Scientist: Which surface of the target does this nanobody cover?

Colleague: A mostly helical patch with exposed hydrophobic side chains and polar ones around them. The target is a 50S ribosomal protein of the L7ae family, from Mesoaciditogaceae. All structures and outcomes here are computed, not measured.

Scientist: The target sequence is MEDRDASVHGRRVQRFMKEKDEKQILGMLGFAAKTGKIVLGQKALKSYITNFQSDKILIFASDRGESVDSLIKKCKSNNVPFVKLNCDKKTIGKAVGKAEVSAVGIIESTFVSGIKKIIYDDSTGGI

The starting nanobody, our first template, is QVQLQESGGGLVQAGGSLRLSCAASGNSLSSYNIGWYRQAPGKEREFVAAILPGELTAYADSVKGRFTISRDNAKNTVYLQMNSLKPEDTAVYYCASFDGDYWGQGTQVTVSS

Backbone model:
Amino acid sequence: MEDRDASVHGRRVQRFMKEKDEKQILGMLGFAAKTGKIVLGQKALKSYITNFQSDKILIFASDRGESVDSLIKKCKSNNVPFVKLNCDKKTIGKAVGKAEVSAVGIIESTFVSGIKKIIYDDSTGGI
Amino acid sequence: QVQLQESGGGLVQAGGSLRLSCAASGNSLSSYNIGWYRQAPGKEREFVAAILPGELTAYADSVKGRFTISRDNAKNTVYLQMNSLKPEDTAVYYCASFDGDYWGQGTQVTVSS
Repeated sequence: MEDRDASVHGRRVQRFMKEKDEKQILGMLGFAAKTGKIVLGQKALKSYITNFQSDKILIFASDRGESVDSLIKKCKSNNVPFVKLNCDKKTIGKAVGKAEVSAVGIIESTFVSGIKKIIYDDSTGGI
Repeated sequence: QVQLQESGGGLVQAGGSLRLSCAASGNSLSSYNIGWYRQAPGKEREFVAAILPGELTAYADSVKGRFTISRDNAKNTVYLQMNSLKPEDTAVYYCASFDGDYWGQGTQVTVSS
């Protein structure tokens, strides 16, 4: 695979999400959550965006509040990739064992990489 | 609700192979996210492999290329084929479904050098 001009695989440009793509992202999020490899809450997410040293991605619900939109601005300024799902915060909450979740970060690099492939370059390389 | 039962663990020499099974009763597994986790003594449980709807698979870096997850819808079973086993793969292996927050009871895999 070769780098091209200003394009790099895994760029932060979000594409339109299909229902299948969202189910797969929610599944990966659920597996990360089962071993506590997620970040929740405004304060923790701000620190995650600026300080976490590994591969990153944030996932946002469609019905997120205005304070969560400040996290999107922070992702952009820190070149942190993110995805806006079409599903609501109750659906994301269910995937991670909570009532409602407007935004979530992932610690586990396997799932970050898998989700990035779904949203950025569709060249998924399962085994 | 789906109930999960692991089987197929055992003692094997390094370089050997085992196939673990995760059988479900109740609902069909074809619509579920099924994954394998493992826990060695004194360590935290860690992700190994998952199969998601549309047959998308994911693997931890430590097992990629050696382990293969698959699904047999006719038998309502998910398999983990483990090849080129190493002593570091010694652990209790659990299958899980994220939808039901279920863990199986686990199956022991022991890899001797």

Numbering runs sequentially along each chain. What does N33T do in the binder's CDR1?

Colleague: Predicted binding is much weaker. N33 rests against the target's F31, whereas with threonine the complex has no reliable placement. Branching near the backbone may fit poorly here, but that is an inference.

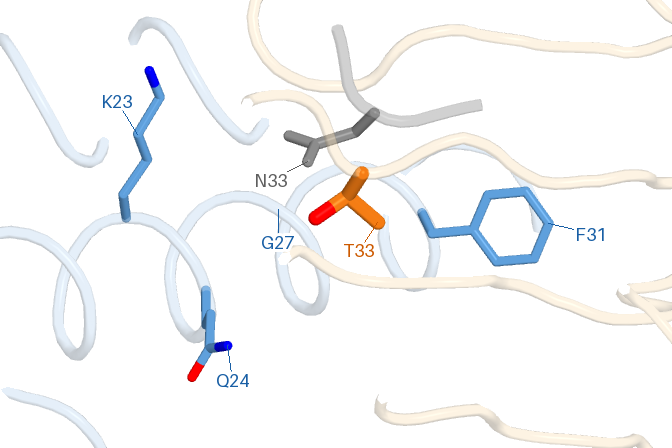
N33T beside target K23, Q24, G27 and F31, with the old side chain gray, the new one orange and target residues blue. Only one of the repeated predictions is pictured each time, with dashes for its possible hydrogen bonds; the discussion ignores those that don't recur across predictions.

Scientist: And N33W+Y59Q, which adds a CDR2 mutation?

Colleague: The modelled interface deteriorates. W33 reaches target K23 and G27 as well as F31, while Q59, like the tyrosine, only grazes target T110. However, binder F47 loses target F31, and binder D101 loses its salt bridge to target K34. The bulky indole may shift the binder, though the two mutations aren't separated.

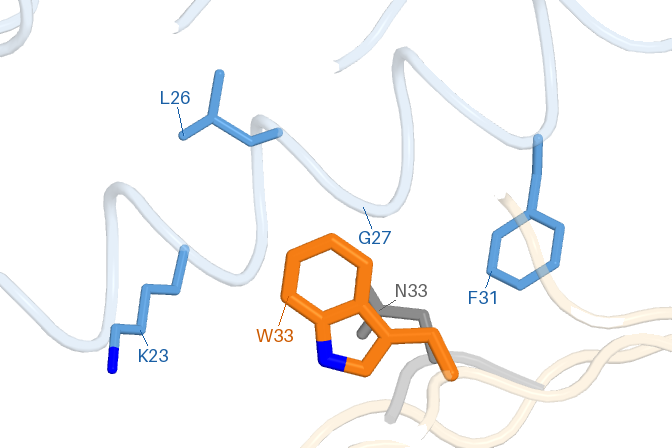
N33W with target K23, L26, G27 and F31.

Scientist: What about A50P in CDR2?

Colleague: Predicted binding is weaker. Alanine and proline both lie against target F31, so the contacts don't explain it. Proline may strain the binder's backbone.

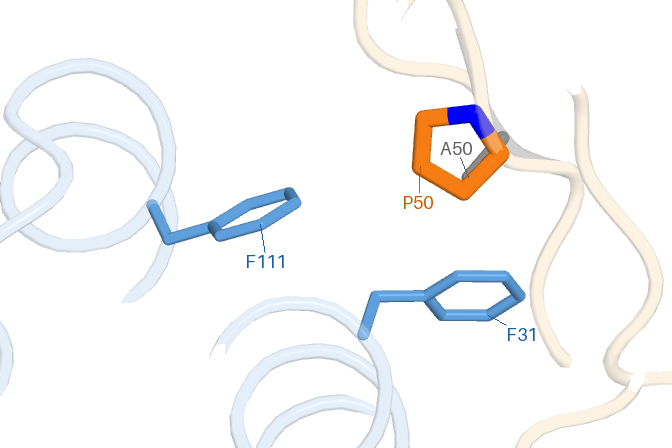
A50P with target F31 and F111.

Scientist: How does L56F fare in the same loop?

Colleague: Predicted binding is essentially unchanged. The ring keeps target Q24 and trades M28 for G114 and I118, while binder A58 picks up M28. It looks like an even exchange, and the template keeps leucine.

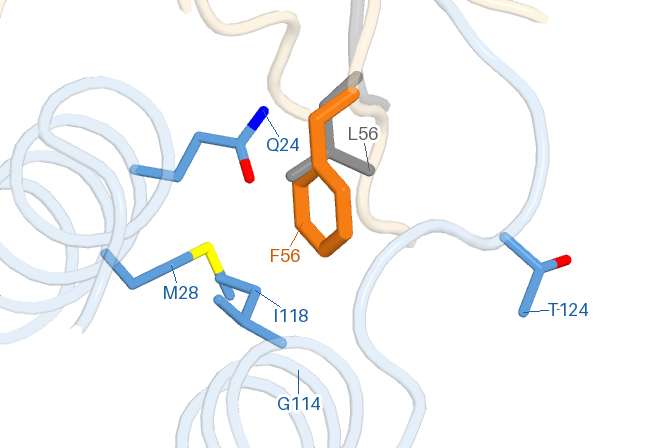
L56F with target Q24, M28, G114 and I118.

Scientist: What happens with N33L+G35L, both in CDR1?

Colleague: The modelled interface deteriorates sharply. In the template, N33 meets target F31 and G35 just brushes it, but the variant has no trustworthy docking. The leucines may crowd that ring, and either could be responsible.

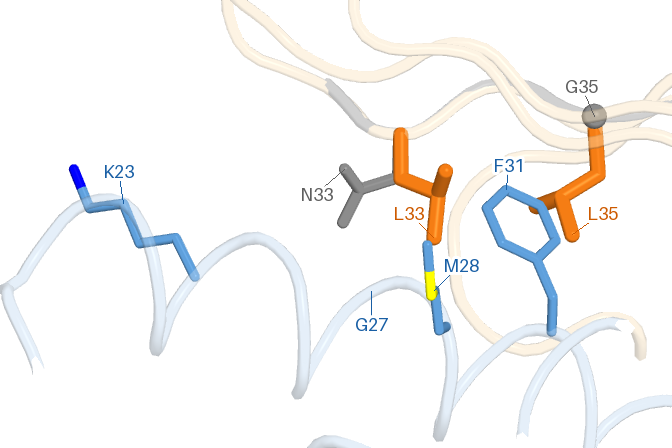
N33L+G35L laid onto the earlier design's pose, with target G27, M28 and F31.

Scientist: And N33L+F98D, reaching into CDR3?

Colleague: Predicted binding is far weaker, with no dependable pose. Binder F98 normally covers target G27, G30 and A95, which offer no positive charge for an aspartate. But N33L is also in the previous variant, so I can't single out F98D.

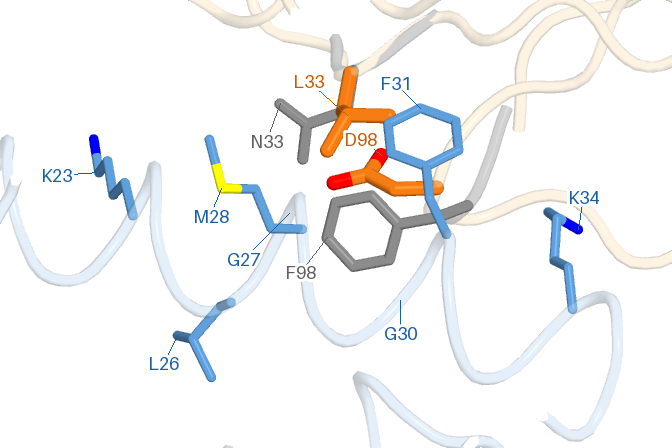
N33L+F98D laid onto the earlier design's pose, with target G27, G30, F31 and K34.

Scientist: What comes of L52Y+Y59V in CDR2?

Colleague: The modelled interface deteriorates greatly. The template's L52 sits against target Q24 and G27, and its Y59 hardly reaches target T110. The variant can't be placed with confidence. I suspect position 52, given its closer contact.

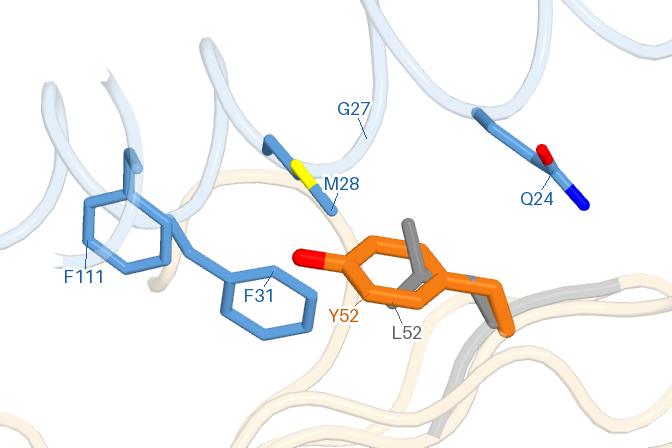
L52Y from L52Y+Y59V, laid onto the earlier design's pose, with target Q24, G27, M28 and F31.

Scientist: And L52Y alone?

Colleague: Again, predicted binding is much weaker and the placement uncertain, so this mutation is enough by itself. A rigid aromatic ring probably can't settle where leucine fits against the target helix at Q24 and G27.

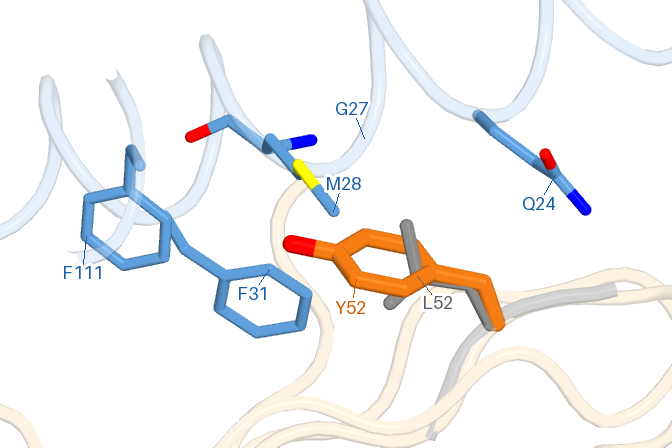
L52Y laid onto the earlier design's pose, with target Q24, G27, M28 and F31.

Scientist: What does D101H do in CDR3?

Colleague: It makes predicted binding weaker. The aspartate forms a salt bridge with target K34, whereas histidine only skims target K34 and G97. The charge pair seems to be lost with nothing to compensate.

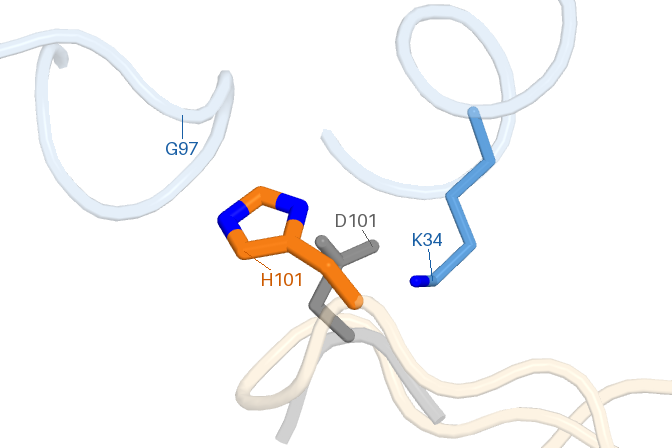
D101H with target K34 and G97.

Scientist: How about F98S, also in CDR3?

Colleague: The modelled interface improves greatly, and this becomes the template. Serine keeps target G27 and G30, gives up A95 and gains F31. Those glycines leave the helix backbone exposed, so a small residue may let the loop nestle closer. The gain comes even though binder D101 loses its salt bridge to target K34.

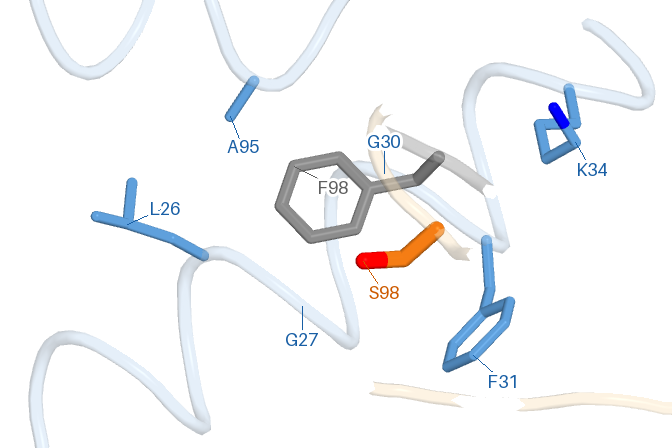
F98S with target G27, G30, F31, K34 and A95.

Scientist: On that template, what does I34V+G100D do in CDR1 and CDR3?

Colleague: Predicted binding stays about level, so neither is kept. Binder residue 34 only brushes target F31 either way. D100 retains glycine's backbone hydrogen bond to target K34 without adding a salt bridge, and binder S98 slips off target G27.

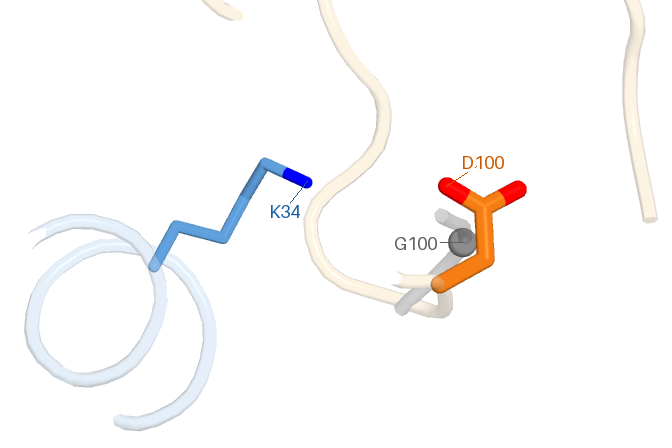
G100D with target K34.

Scientist: And A58L+D101P, in CDR2 and CDR3?

Colleague: Predicted binding is stronger, and both join the template. A58 only grazes target M28 and T110, whereas leucine fits against M28 and F111, a good hydrophobic match. D101 has no steady partner by now, and proline touches target K34 only faintly. Binder S97 loses its backbone hydrogen bond to that lysine. The leucine is a plausible source of the gain, but no variant isolates it.

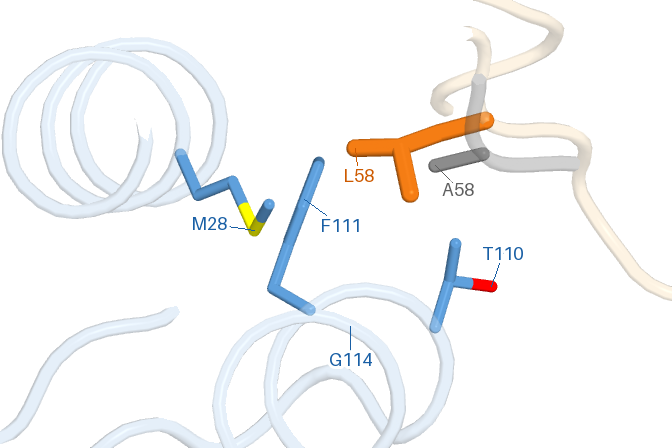
A58L with target M28, T110, F111 and G114.

Scientist: What about L56S+S98G, in those same loops?

Colleague: The modelled interface deteriorates. S56 keeps little of leucine's contact with target Q24, and G98 only skims target G27, G30 and F31, where serine sits snugly. Binder S31, N33 and P53 gain contacts with target K23, apparently too little to compensate. Either shortened residue could be the cause.

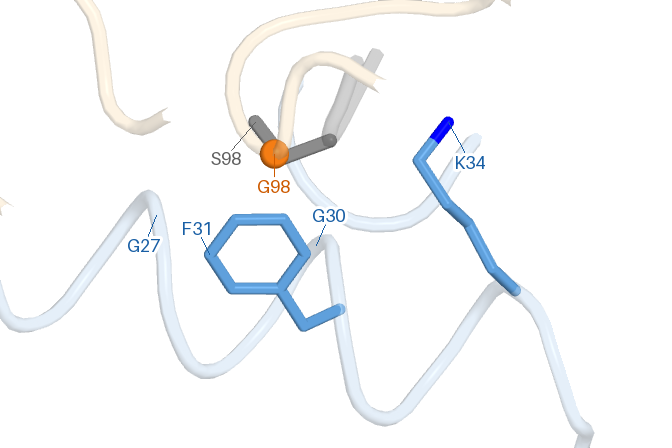
S98G with target G27, G30, F31 and K34.

Scientist: How does G35N+Y59L turn out, in CDR1 and CDR2?

Colleague: Predicted binding is far weaker, and no credible pose emerges. In this template, G35 lies at the edge of target F31 and Y59 leans on target I127. Both variants that add a side chain at 35 lose their placement, which suggests little room there, although each carries another mutation.

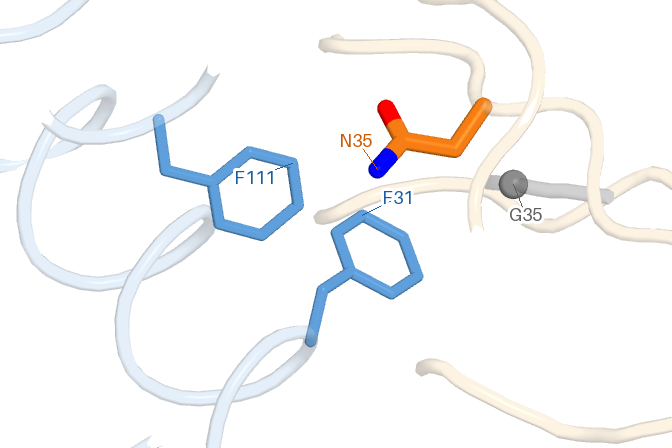
G35N with target F31 and F111.

Scientist: And Y59H+Y102S, in CDR2 and CDR3?

Colleague: The modelled interface holds about steady, and the template stays. H59 gives up target I127 and just brushes T110, while binder residue 102 remains marginal to target K34. The I127 contact therefore looks dispensable.

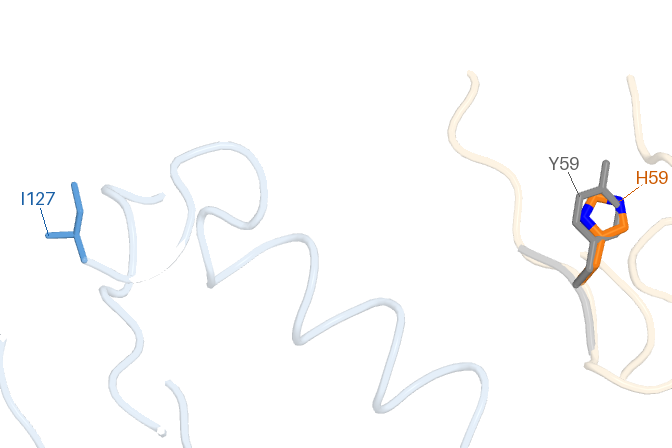
Y59H with target I127.

Scientist: What does G100Y do in CDR3?

Colleague: There is no appreciable change in predicted binding, and it isn't kept. The hydrogen bond to target K34 survives, as with aspartate, presumably because it comes from the binder's backbone. The ring finds no partner, and binder S98 again loses target G27.

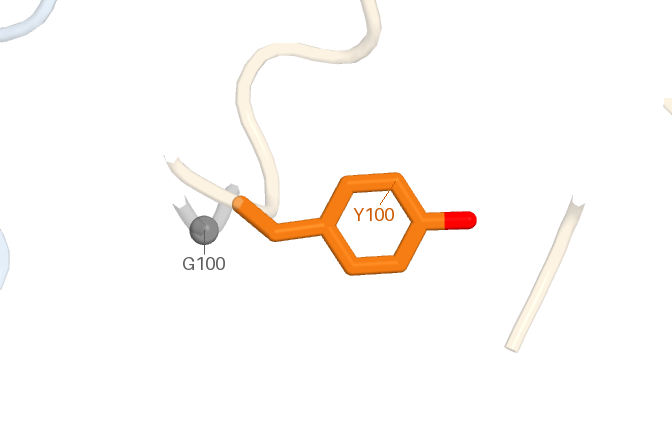
G100Y, with no target residue close enough to be drawn.

Scientist: And L52M+G54R in CDR2?

Colleague: Predicted binding is about the same, so the template stands. Flexible methionine keeps leucine's contacts with target Q24 and M28 and adds G27. G54 hardly meets target Q24, whereas arginine lies along target K20 and hydrogen bonds to its backbone. That also brings positive charges together, which may cancel the benefit.

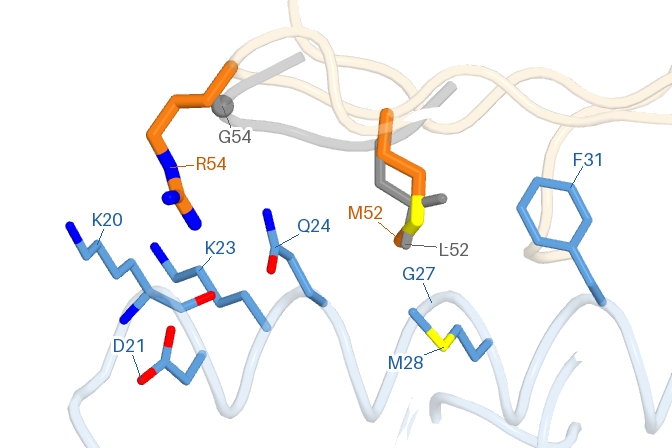
L52M+G54R with target K20, Q24, G27 and M28.

Scientist: Which design is best overall?

Colleague: The one carrying A58L+F98S+D101P. Its predicted binding is much stronger than the starting design's, and its interface is modelled with confidence. Its sequence is QVQLQESGGGLVQAGGSLRLSCAASGNSLSSYNIGWYRQAPGKEREFVAAILPGELTLYADSVKGRFTISRDNAKNTVYLQMNSLKPEDTAVYYCASSDGPYWGQGTQVTVSS

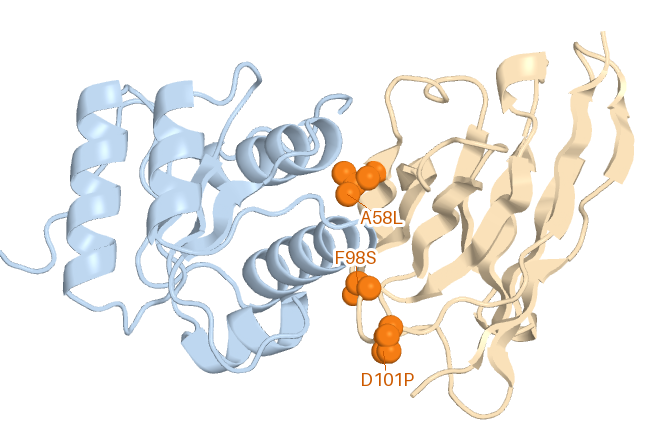
The whole final complex, with the target pale blue, the binder pale orange and side chains that differ from the start as orange spheres.

Scientist: So what does this target want from a binder?

Colleague: The predictions favor a close fit around target F31, supplied by binder N33, Y37, F47, A50 and S98. Position 98 does best with a small side chain against target G27 and G30. Aliphatic side chains suit the neighboring patch: leucine or methionine at binder 52 against target Q24 and M28, and probably leucine at 58 against M28 and F111. Binder 56 takes leucine or phenylalanine.

For polar contacts, binder Y37 hydrogen bonds to the backbone of target F31, and the backbones of binder P53 and G100 bond to target Q24 and K34. Binder W103 also lies against K34, and binder E44 forms a salt bridge with target K37. The side chain at binder 100 can vary, and the salt bridge from 101 is dispensable once serine occupies 98.

The predictions argue against tyrosine at binder 52, proline at 50 and threonine at 33. More tentatively, since the evidence comes from paired mutations, they discourage other replacements of N33, any side chain at 35, and trimming 56 to serine together with 98 to glycine.